The target was a capsid protein from Bacilli.

Target sequence: MTIPYPEKYMKPELGIGKLANYQGVQADSLVVGVGGLGFGVGVQVTEDVATTYKDGQFYGISYAKNYVEEIPYGDVEKVGKYKEHEMVPILRKGAIWVKVDEDVLAGENAKALSTGNFGKATISSDPATTPSDTVIGTFKTTASAGNLAVLQINLP

Starting minibinder sequence: SKKEEEKIQYLEWMEEMLKDMYYITKNFIRAFRKASKKKRKQILREFRDIMRFYMEELMEMIRAILQ

In silico complex, binder last:
């Protein structure tokens, strides 16, 4: 069993879904759909309702609200999730800490995964026989599978 | 003025990024101490890439303030 290395470089409350830059950040606010929506996950939208990315069109990445108020001591269940019917800020342009499901290197192309996490995109050398992954952004840092990396996106 | 408020906003963002870099460094030291020799090389490369990202972003914000 491989245990993730979850707090390697970031505290949990600062980690997944934390913006890594602030200049030029653009986000939309949408309503969270059935099942809720974690921090730092890929998002797809259906009729203006945001859900965890699975197989739809990648819309952006949910980012964590600023924790200027209390984070309950020892209350891990309140960290990292928006509830159904809440408004979620969805990053369209900017850099953000996300979880990767595979090893990534700084500079590699990124794709969204059906887990809501991220991996490296492969561009096919022969698109006629092997389709390319959809590139949604670029990794800015290097990370092992199960850890956090900075992902930069620049959607229209 | 509105221009001065914008500069203050950039400064506040820079402070937040420096806090992140501080916590990242603390956790890096902890991870490095626990790691095997092989893992230490990987941890150092990961740390380098993280700090390079933050330093480049901070420099861009400084340039924006000076305009």
């Amino acid at each position: 069993m491989t245990i993730p290395y979850p707090e390697k470089y970031m505290k949990p409350e600062l980690g997944i879904g934390k913006l890594a830059n602030y200049q030029g950040v653009q986000a939309d606010s949408l309503v969270v759909g059935v099942g809720g929506l974690g921090f730092g996950v890929g998002v797809q939208v259906t009729e203006d309702v945001a859900t965890t990315y699975k197989d739809g069109q990648f819309y952006g990445i949910s980012y964590a609200k600023n924790y200027v108020e209390e984070i309950p001591y020892g209350d891990v269940e309140k960290v990292g999730k928006y509830k159904e019917h809440e408004m979620v800020p969805i990053l369209r342009k900017g850099a953000i800490w996300v979880k990767v499901d595979e090893d990534v290197l700084a500079g590699e192309n990124a794709k969204a995964l059906s887990t809501g996490n991220f991996g490296k995109a492969t561009i096919s050398s022969d698109p006629a026989t092997t389709p390319s992954d959809t590139v949604i952004g670029t990794f800015k840092t290097t990370a092992s599978a199960g850890n956090l990396a900075v992902l930069q996106i620049n959607l229209p | 003025s509105k221009k001065e408020e914008e500069k203050i906003q950039y400064l506040e963002w820079m402070e937040e990024m420096l806090k992140d870099m501080y916590y990242i460094t603390k956790n890096f030291i902890r991870a490095f101490r626990k790691a095997s020799k092989k893992k230490r090389k990987q941890i150092l490369r990961e740390f380098r890439d993280i700090m390079r990202f933050y330093m480049e972003e901070l420099m861009e914000m400084i340039r924006a303030i000076l305009q």

All structures and binding outcomes described here were computed, and none was measured experimentally.

The first round changed the binder's glutamate 46 to tyrosine, aspartate 49 to leucine and phenylalanine 53 to glutamine, and was classed as strongly reducing predicted affinity. In the starting design, these second-helix residues all met the target: Glu46 rested on Thr142, Asp49 touched Ala106 and hydrogen-bonded to Thr142, and Phe53 lay against Ala20, Ala95, Lys140 and Val150. The variant could not be placed reliably. Losing both a hydrogen bond and an aromatic ring on a largely nonpolar patch was a plausible cause.

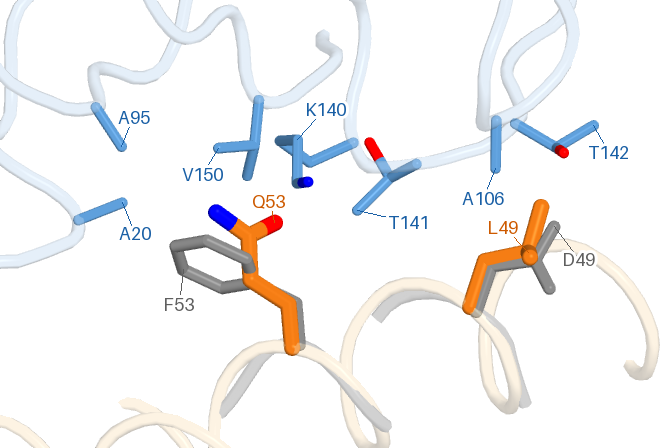
Phenylalanine 53 to glutamine and aspartate 49 to leucine, overlaid on the earlier pose, with old side chains gray, new ones orange and target residues, including Ala95, Thr142 and Val150, blue. Dashes in these pictures mark polar contacts in a single prediction; a bond that most other predictions lack is treated as absent in the text.

Round 2 concerned glutamate 46 to arginine, aspartate 49 to alanine and phenylalanine 53 to aspartate: predicted binding worsened greatly. No dependable pose emerged. Alanine could not keep the hydrogen bond to the target's Thr142, and aspartate would bring a charge to the nonpolar patch, although the effects could not be separated.

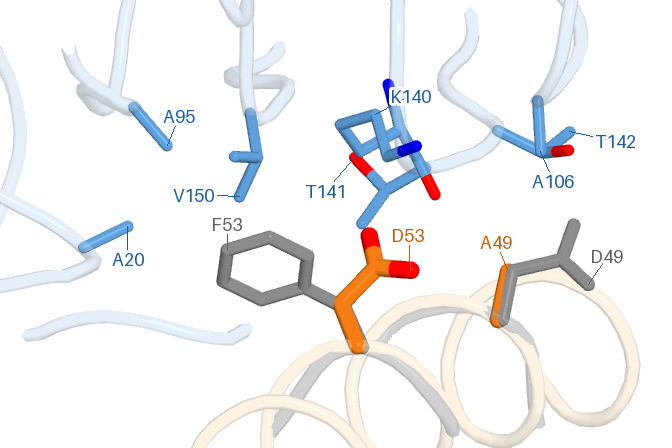
Phenylalanine 53 to aspartate and aspartate 49 to alanine, overlaid on the earlier pose near the target's Ala20, Ala95, Thr142 and Val150.

With isoleucine 24 to phenylalanine, aspartate 49 to serine and glutamate 57 to tyrosine in round 3, modelled binding fell sharply. Ile24, on the first helix, had leaned on the target's Met10, and Glu57, on the second, on Asn21. The variant's placement was uncertain. The larger rings may have crowded those sites, or serine may have been too short to reach Thr142.

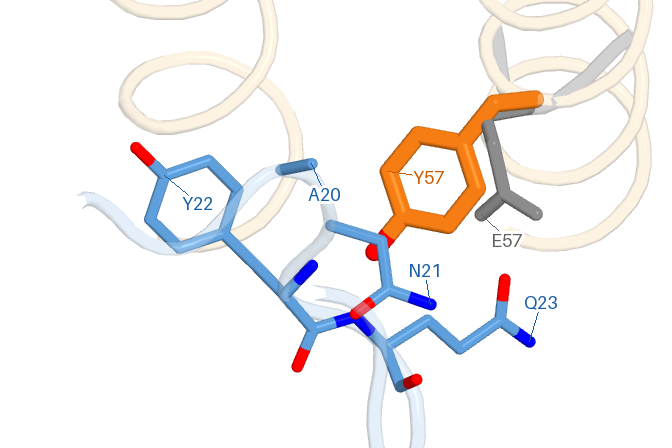
Glutamate 57 to tyrosine, overlaid on the earlier pose beside the target's Asn21, Tyr22 and Gln23.

The isoleucine 43 to leucine variant of round 4 was predicted to bind more strongly, and became the incumbent. Neither side chain held a steady target contact from this second-helix position. Elsewhere, the binder's Tyr10 gained a hydrogen bond to Gln23, and its Asp20 came to rest on Leu14. The benefit therefore seemed indirect, perhaps because leucine suits a helix better than the β-branched isoleucine.

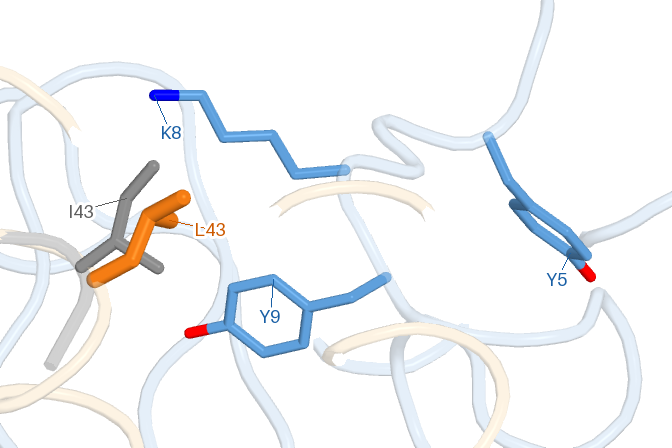
Isoleucine 43 to leucine, with the target's Tyr5, Lys8 and Tyr9.

Round 5 changed phenylalanine 47 to histidine and was classed as a large loss of predicted affinity. Phe47 had no lasting target contact, yet the variant lacked a reliable pose, so the contacts offered no explanation. The ring may have supported packing between the binder's helices, a role less suited to polar histidine.

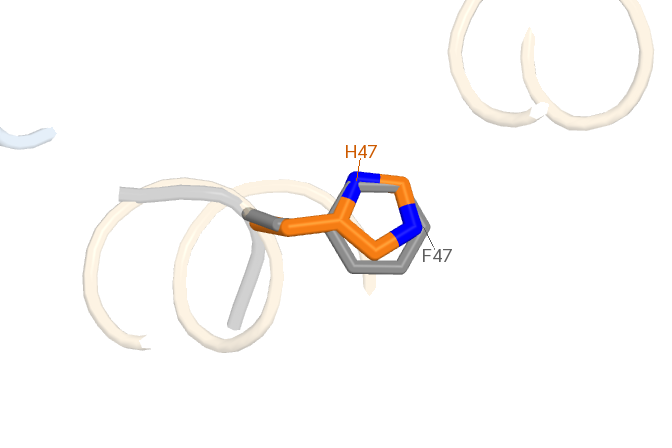
Phenylalanine 47 to histidine, overlaid on the earlier pose, with no target residue near enough to draw.

Round 6 examined methionine 17 to tyrosine, lysine 34 to glutamate and glutamate 46 to methionine: computed binding worsened markedly. The binder adopted a different pose. Position 17, in the first helix, left the target's Tyr22 for Ser29, Met87 and Pro89, hydrogen-bonding to Ser29. Position 46 left Thr142 for Met10, Leu19 and Tyr22, while position 34 remained without steady contact. A new nonpolar side chain at 46 may have encouraged the rearrangement, but no swap was isolated.

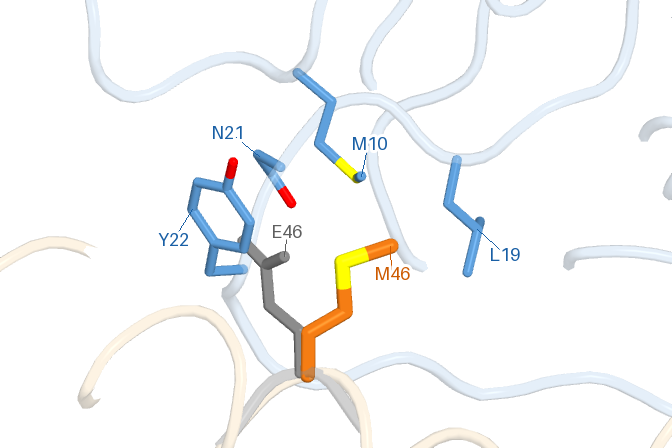
Glutamate 46 to methionine, with the old binder overlaid on the new pose near the target's Met10, Leu19 and Tyr22.

With leucine 43 to phenylalanine, tyrosine 54 to aspartate and glutamate 57 to valine in round 7, predicted binding dropped steeply. No clear placement was found. The binder's Tyr54 had hydrogen-bonded to Trp97, on a target strand, and the much shorter aspartate was unlikely to reach as far. Added bulk at 43 or a poorer helix former at 57 could also have contributed.

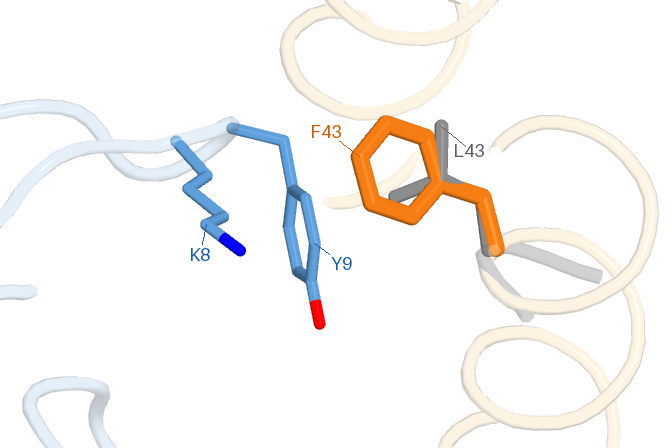
Leucine 43 to phenylalanine, overlaid on the earlier pose beside the target's Lys8 and Tyr9.

The round 8 variant, carrying tyrosine 10 to lysine, asparagine 27 to glutamine and aspartate 49 to glutamate, was expected to bind far less strongly. Its pose was different, and position 10 lost its hold on the target's Gln23. Position 27, which had only grazed Lys11, now hydrogen-bonded to the Glu69 backbone and lay against Tyr73. Position 49 gave up Ala106 and Thr142 for a faint contact with Glu7. The new contacts apparently did not compensate for those lost.

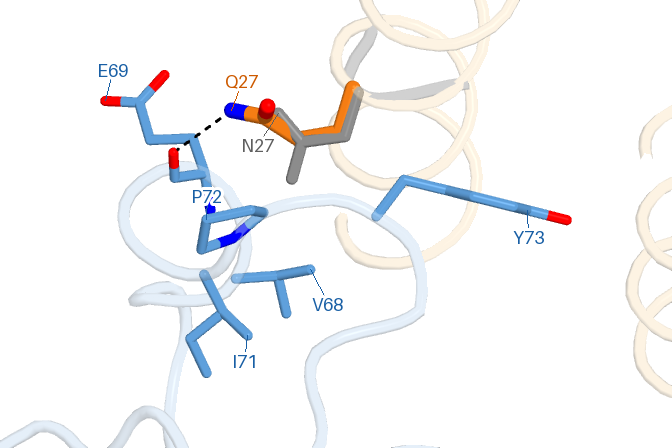
Asparagine 27 to glutamine, with the old binder overlaid on the new pose near the target's Glu69 and Tyr73.

Round 9 combined glutamate 16 to methionine, asparagine 27 to glutamine and glutamate 46 to methionine, and was classed as strongly reducing modelled affinity. The binder's Glu16 had lain against the target's Tyr22, and Glu46 against Thr142. The variant had no trustworthy pose. It shared Met46 with round 6 and Gln27 with round 8, so either was a possible cause.

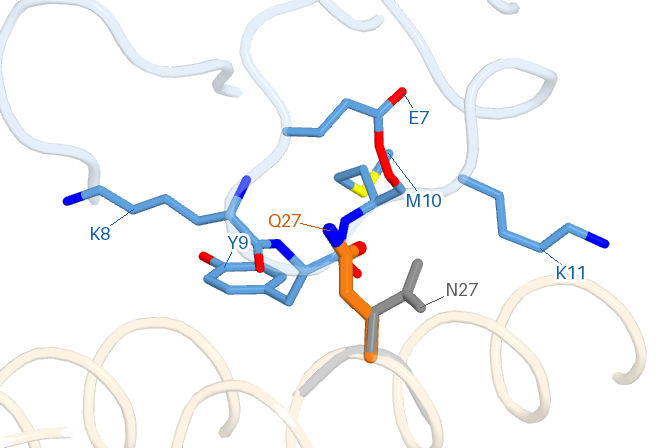
Asparagine 27 to glutamine, overlaid on the earlier pose near the target's Tyr9, Met10 and Lys11.

Round 10 concerned tryptophan 13 to phenylalanine, asparagine 27 to glutamine and leucine 43 back to isoleucine: predicted binding worsened. In a shifted pose, the smaller ring at 13 kept the target's Tyr22 but exchanged Gln23 for Asn21. Gln27 reached Tyr9, which Ile43 only brushed. The binder's Asp49 gained packing on Thr142 and its Met61 on Tyr22, but Glu16 and Met17 both lost Tyr22. That loosening of the first helix, or the reversal of round 4, may have explained the decline.

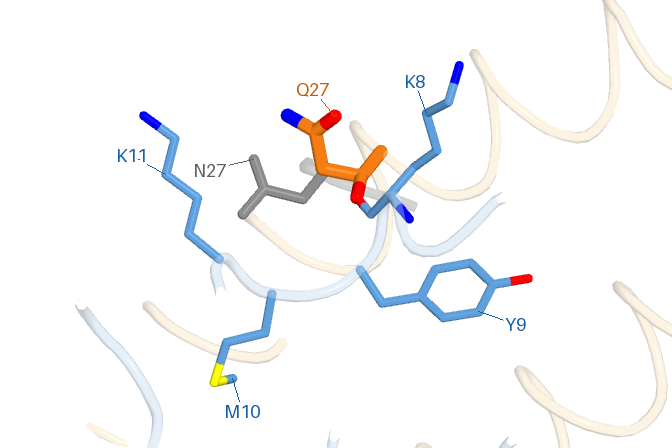
Asparagine 27 to glutamine, with the target's Lys8, Tyr9, Met10 and Lys11.

With lysine 39 to glutamate, phenylalanine 53 to tryptophan and tyrosine 54 to phenylalanine in round 11, computed binding deteriorated greatly. The pose was unresolved. Lys39 had made no steady target contact, which drew suspicion to the aromatic swaps. Tryptophan may have been too large for the patch around Ala95 and Val150, and phenylalanine lacked the hydroxyl for bonding to Trp97.

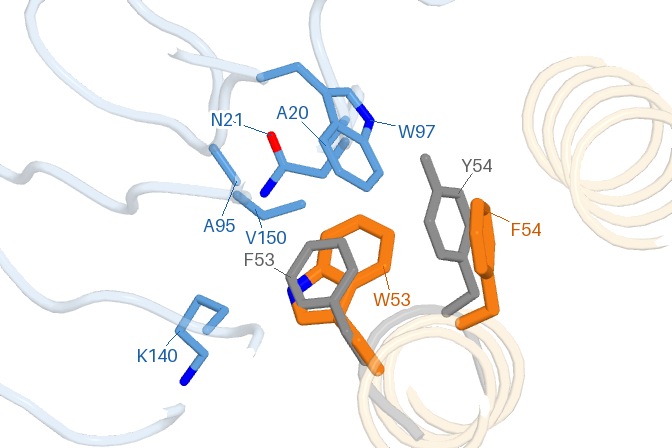
Phenylalanine 53 to tryptophan and tyrosine 54 to phenylalanine, overlaid on the earlier pose near the target's Ala95, Trp97 and Val150.

The round 12 variant, with methionine 17 to tyrosine, tyrosine 23 to glutamate and glutamate 57 to glutamine, was predicted to bind more strongly and became the incumbent. The pose shifted. Where Met17 had simply touched the target's Tyr22, Tyr17 lay against Asn21 and Tyr22 and hydrogen-bonded to the Tyr22 backbone and to Gln23. Gln57 traded contact with Asn21 for a hydrogen bond to Gln23, while position 23 of the binder lost its contact with Lys11.

Elsewhere, the binder's Asp20 left Leu14 and hydrogen-bonded to Tyr22. Its Tyr10 released Gln23, but Glu60 bonded to that residue and Met61 settled against it. This network, drawing on both helices, was the likely source of the gain. It also showed that Tyr17, present in round 6, could be accommodated with different companion swaps.

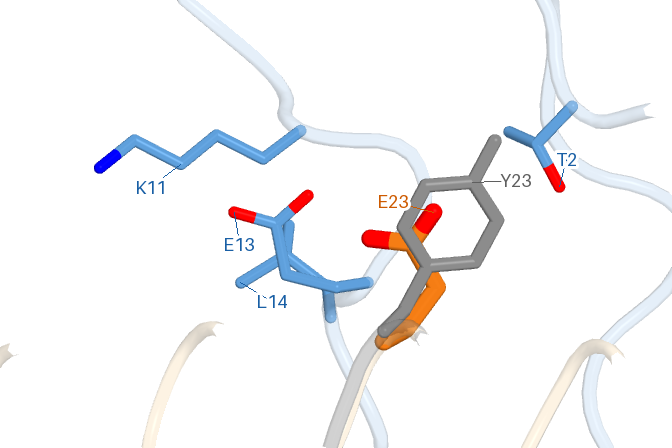
Tyrosine 23 to glutamate, with the target's Thr2, Lys11, Glu13 and Leu14.

Round 13 changed tyrosine 54 to lysine and was classed as a large reduction in predicted affinity. Tyr54 had both packed against and hydrogen-bonded to the target's Trp97, and the variant could not be positioned with confidence. Together with the aspartate and phenylalanine variants, this lone swap suggested that the site needed both ring and hydroxyl.

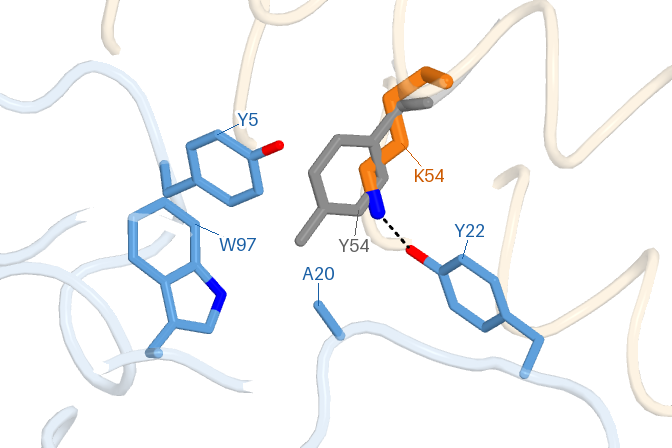
Tyrosine 54 to lysine, with the target's Tyr5, Ala20, Tyr22 and Trp97.

Round 14 examined phenylalanine 53 to methionine: modelled binding worsened greatly. No reliable pose replaced the contacts with the target's Ala20, Ala95, Lys140 and Val150. Because methionine is also nonpolar, hydrophobicity alone appeared insufficient. A flat, rigid ring of phenylalanine's size probably fitted best, consistent with the glutamine, aspartate and tryptophan variants.

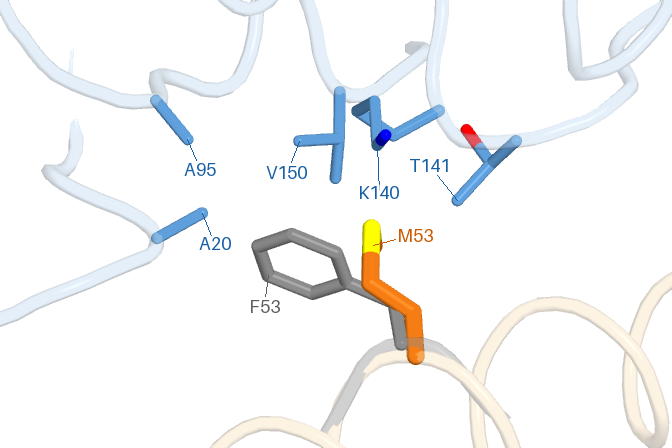
Phenylalanine 53 to methionine, overlaid on the earlier pose near the target's Ala20, Ala95, Lys140 and Val150.

With aspartate 49 to histidine in round 15, predicted binding fell sharply, and the placement became uncertain. Asp49 had sat against the target's Ala106 while hydrogen-bonding to Thr142. This swap implicated the position directly. Since variants with leucine, alanine, serine and glutamate had also fared poorly, both the short reach and the carboxylate of aspartate probably mattered.

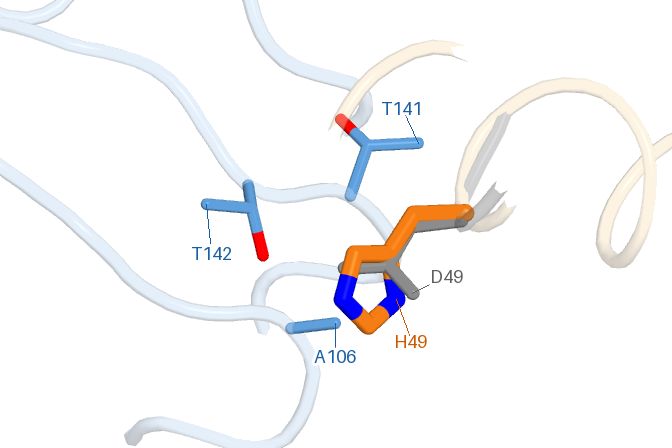
Aspartate 49 to histidine, overlaid on the earlier pose beside the target's Ala106, Thr141 and Thr142.

The round 16 variant, which returned glutamine 57 to glutamate, was expected to bind far less strongly. The pose shifted, and Glu57 only skimmed the target's Asn21 instead of bonding to Gln23. The binder's Tyr17 and Glu60 also lost their hydrogen bonds to Gln23, and Met61 lost its packing there. Glutamine can donate a hydrogen bond and avoids a second negative charge near Glu60, either of which may have held the network together.

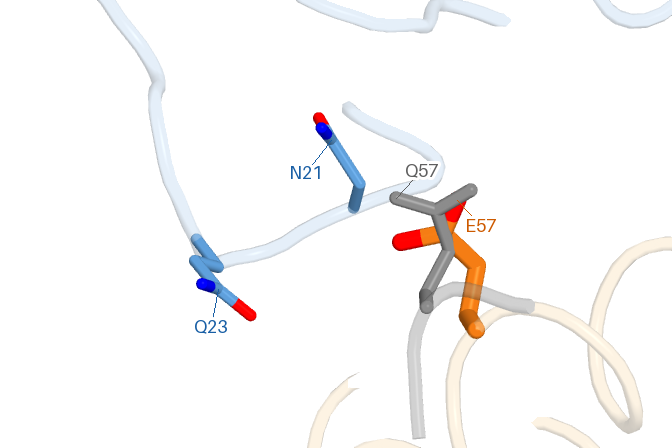
Glutamine 57 to glutamate, with the target's Asn21 and Gln23.

Round 17 combined tryptophan 13 to tyrosine, glutamate 16 to methionine and glutamate 23 to aspartate, and was classed as enhancing predicted affinity. This variant became the incumbent. In a shifted pose, Tyr13 retained the target's Tyr22 and Gln23, and Met16 retained Tyr22. Asp23 rested on Leu14, whereas Glu23 had held no steady contact. That addition, or a less polar neighbor for the Tyr22 ring, may have helped, but no single swap could be credited.

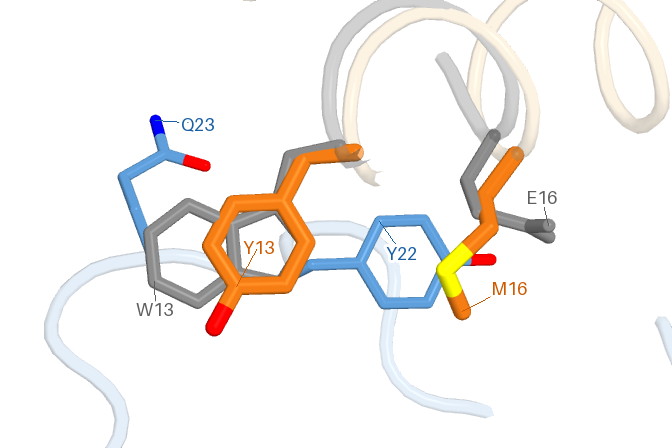
Tryptophan 13 to tyrosine and glutamate 16 to methionine, with the target's Tyr22 and Gln23.

Round 18 concerned isoleucine 24 to methionine, isoleucine 50 to threonine and glutamate 60 to glutamine: computed binding worsened greatly. Position 24 kept the target's Met10 but exchanged Leu14 for Trp97. The smaller, more polar Thr50 kept Trp97 but lost Thr141, and Gln60 lost the hydrogen bond to Gln23, barely reaching it. The binder's Asp49 gained packing on Thr142, which apparently did not offset these losses.

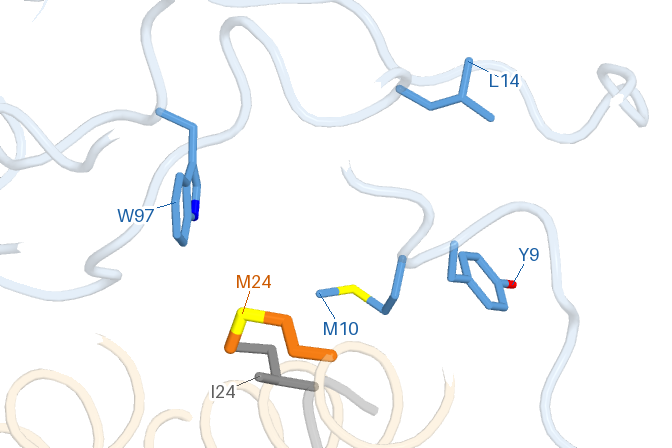
Isoleucine 24 to methionine, with the target's Tyr9, Met10, Leu14 and Trp97.

The best design overall came from round 17, with a confidently modelled interface and predicted binding far better than that of the starting design. It carried forward Leu43 from round 4, Tyr17 and Gln57 from round 12, and Tyr13, Met16 and Asp23 from round 17.

Final sequence: SKKEEEKIQYLEYMEMYLKDMYDITKNFIRAFRKASKKKRKQLLREFRDIMRFYMEQLMEMIRAILQ

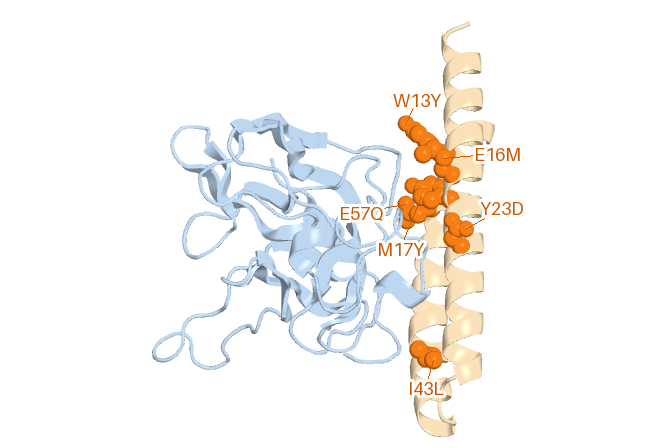
The final complex, with the target pale blue, the binder pale orange and side chains that differ from the start as orange spheres.

The predictions favored a second helix that kept Phe53 on the target's Ala20, Ala95, Lys140 and Val150, Tyr54 bonded to Trp97, and a short aspartate at 49 bonded to Thr142. Around the target's Tyr22 and Gln23, they favored a hydrogen-bond network from the binder's Tyr17, Asp20, Gln57 and Glu60, flanked by packing from Tyr13, Met16 and Met61. Within that network, the evidence for a neutral amide at 57 was the most direct.

Support was less direct for the binder's Ile50 against Trp97 and Thr141, and for Ile24 and Asp23 against the Met10 and Leu14 surface. In the final model, the target's Tyr9 was hydrogen-bonded by Glu46 and, through its backbone, by Asn27, with Phe28, Ala31 and Leu43 packed around it.

The predictions argued against every replacement tried at binder positions 49, 53 and 54, including conservative ones, and against restoring a negative charge at 57. Variants that replaced Glu46 or lengthened Asn27 also did poorly, though always alongside other swaps. Away from steady target contact, the predictions favored leucine over isoleucine at 43 and phenylalanine over histidine at 47, suggesting that the binder's own structure also needed to be preserved.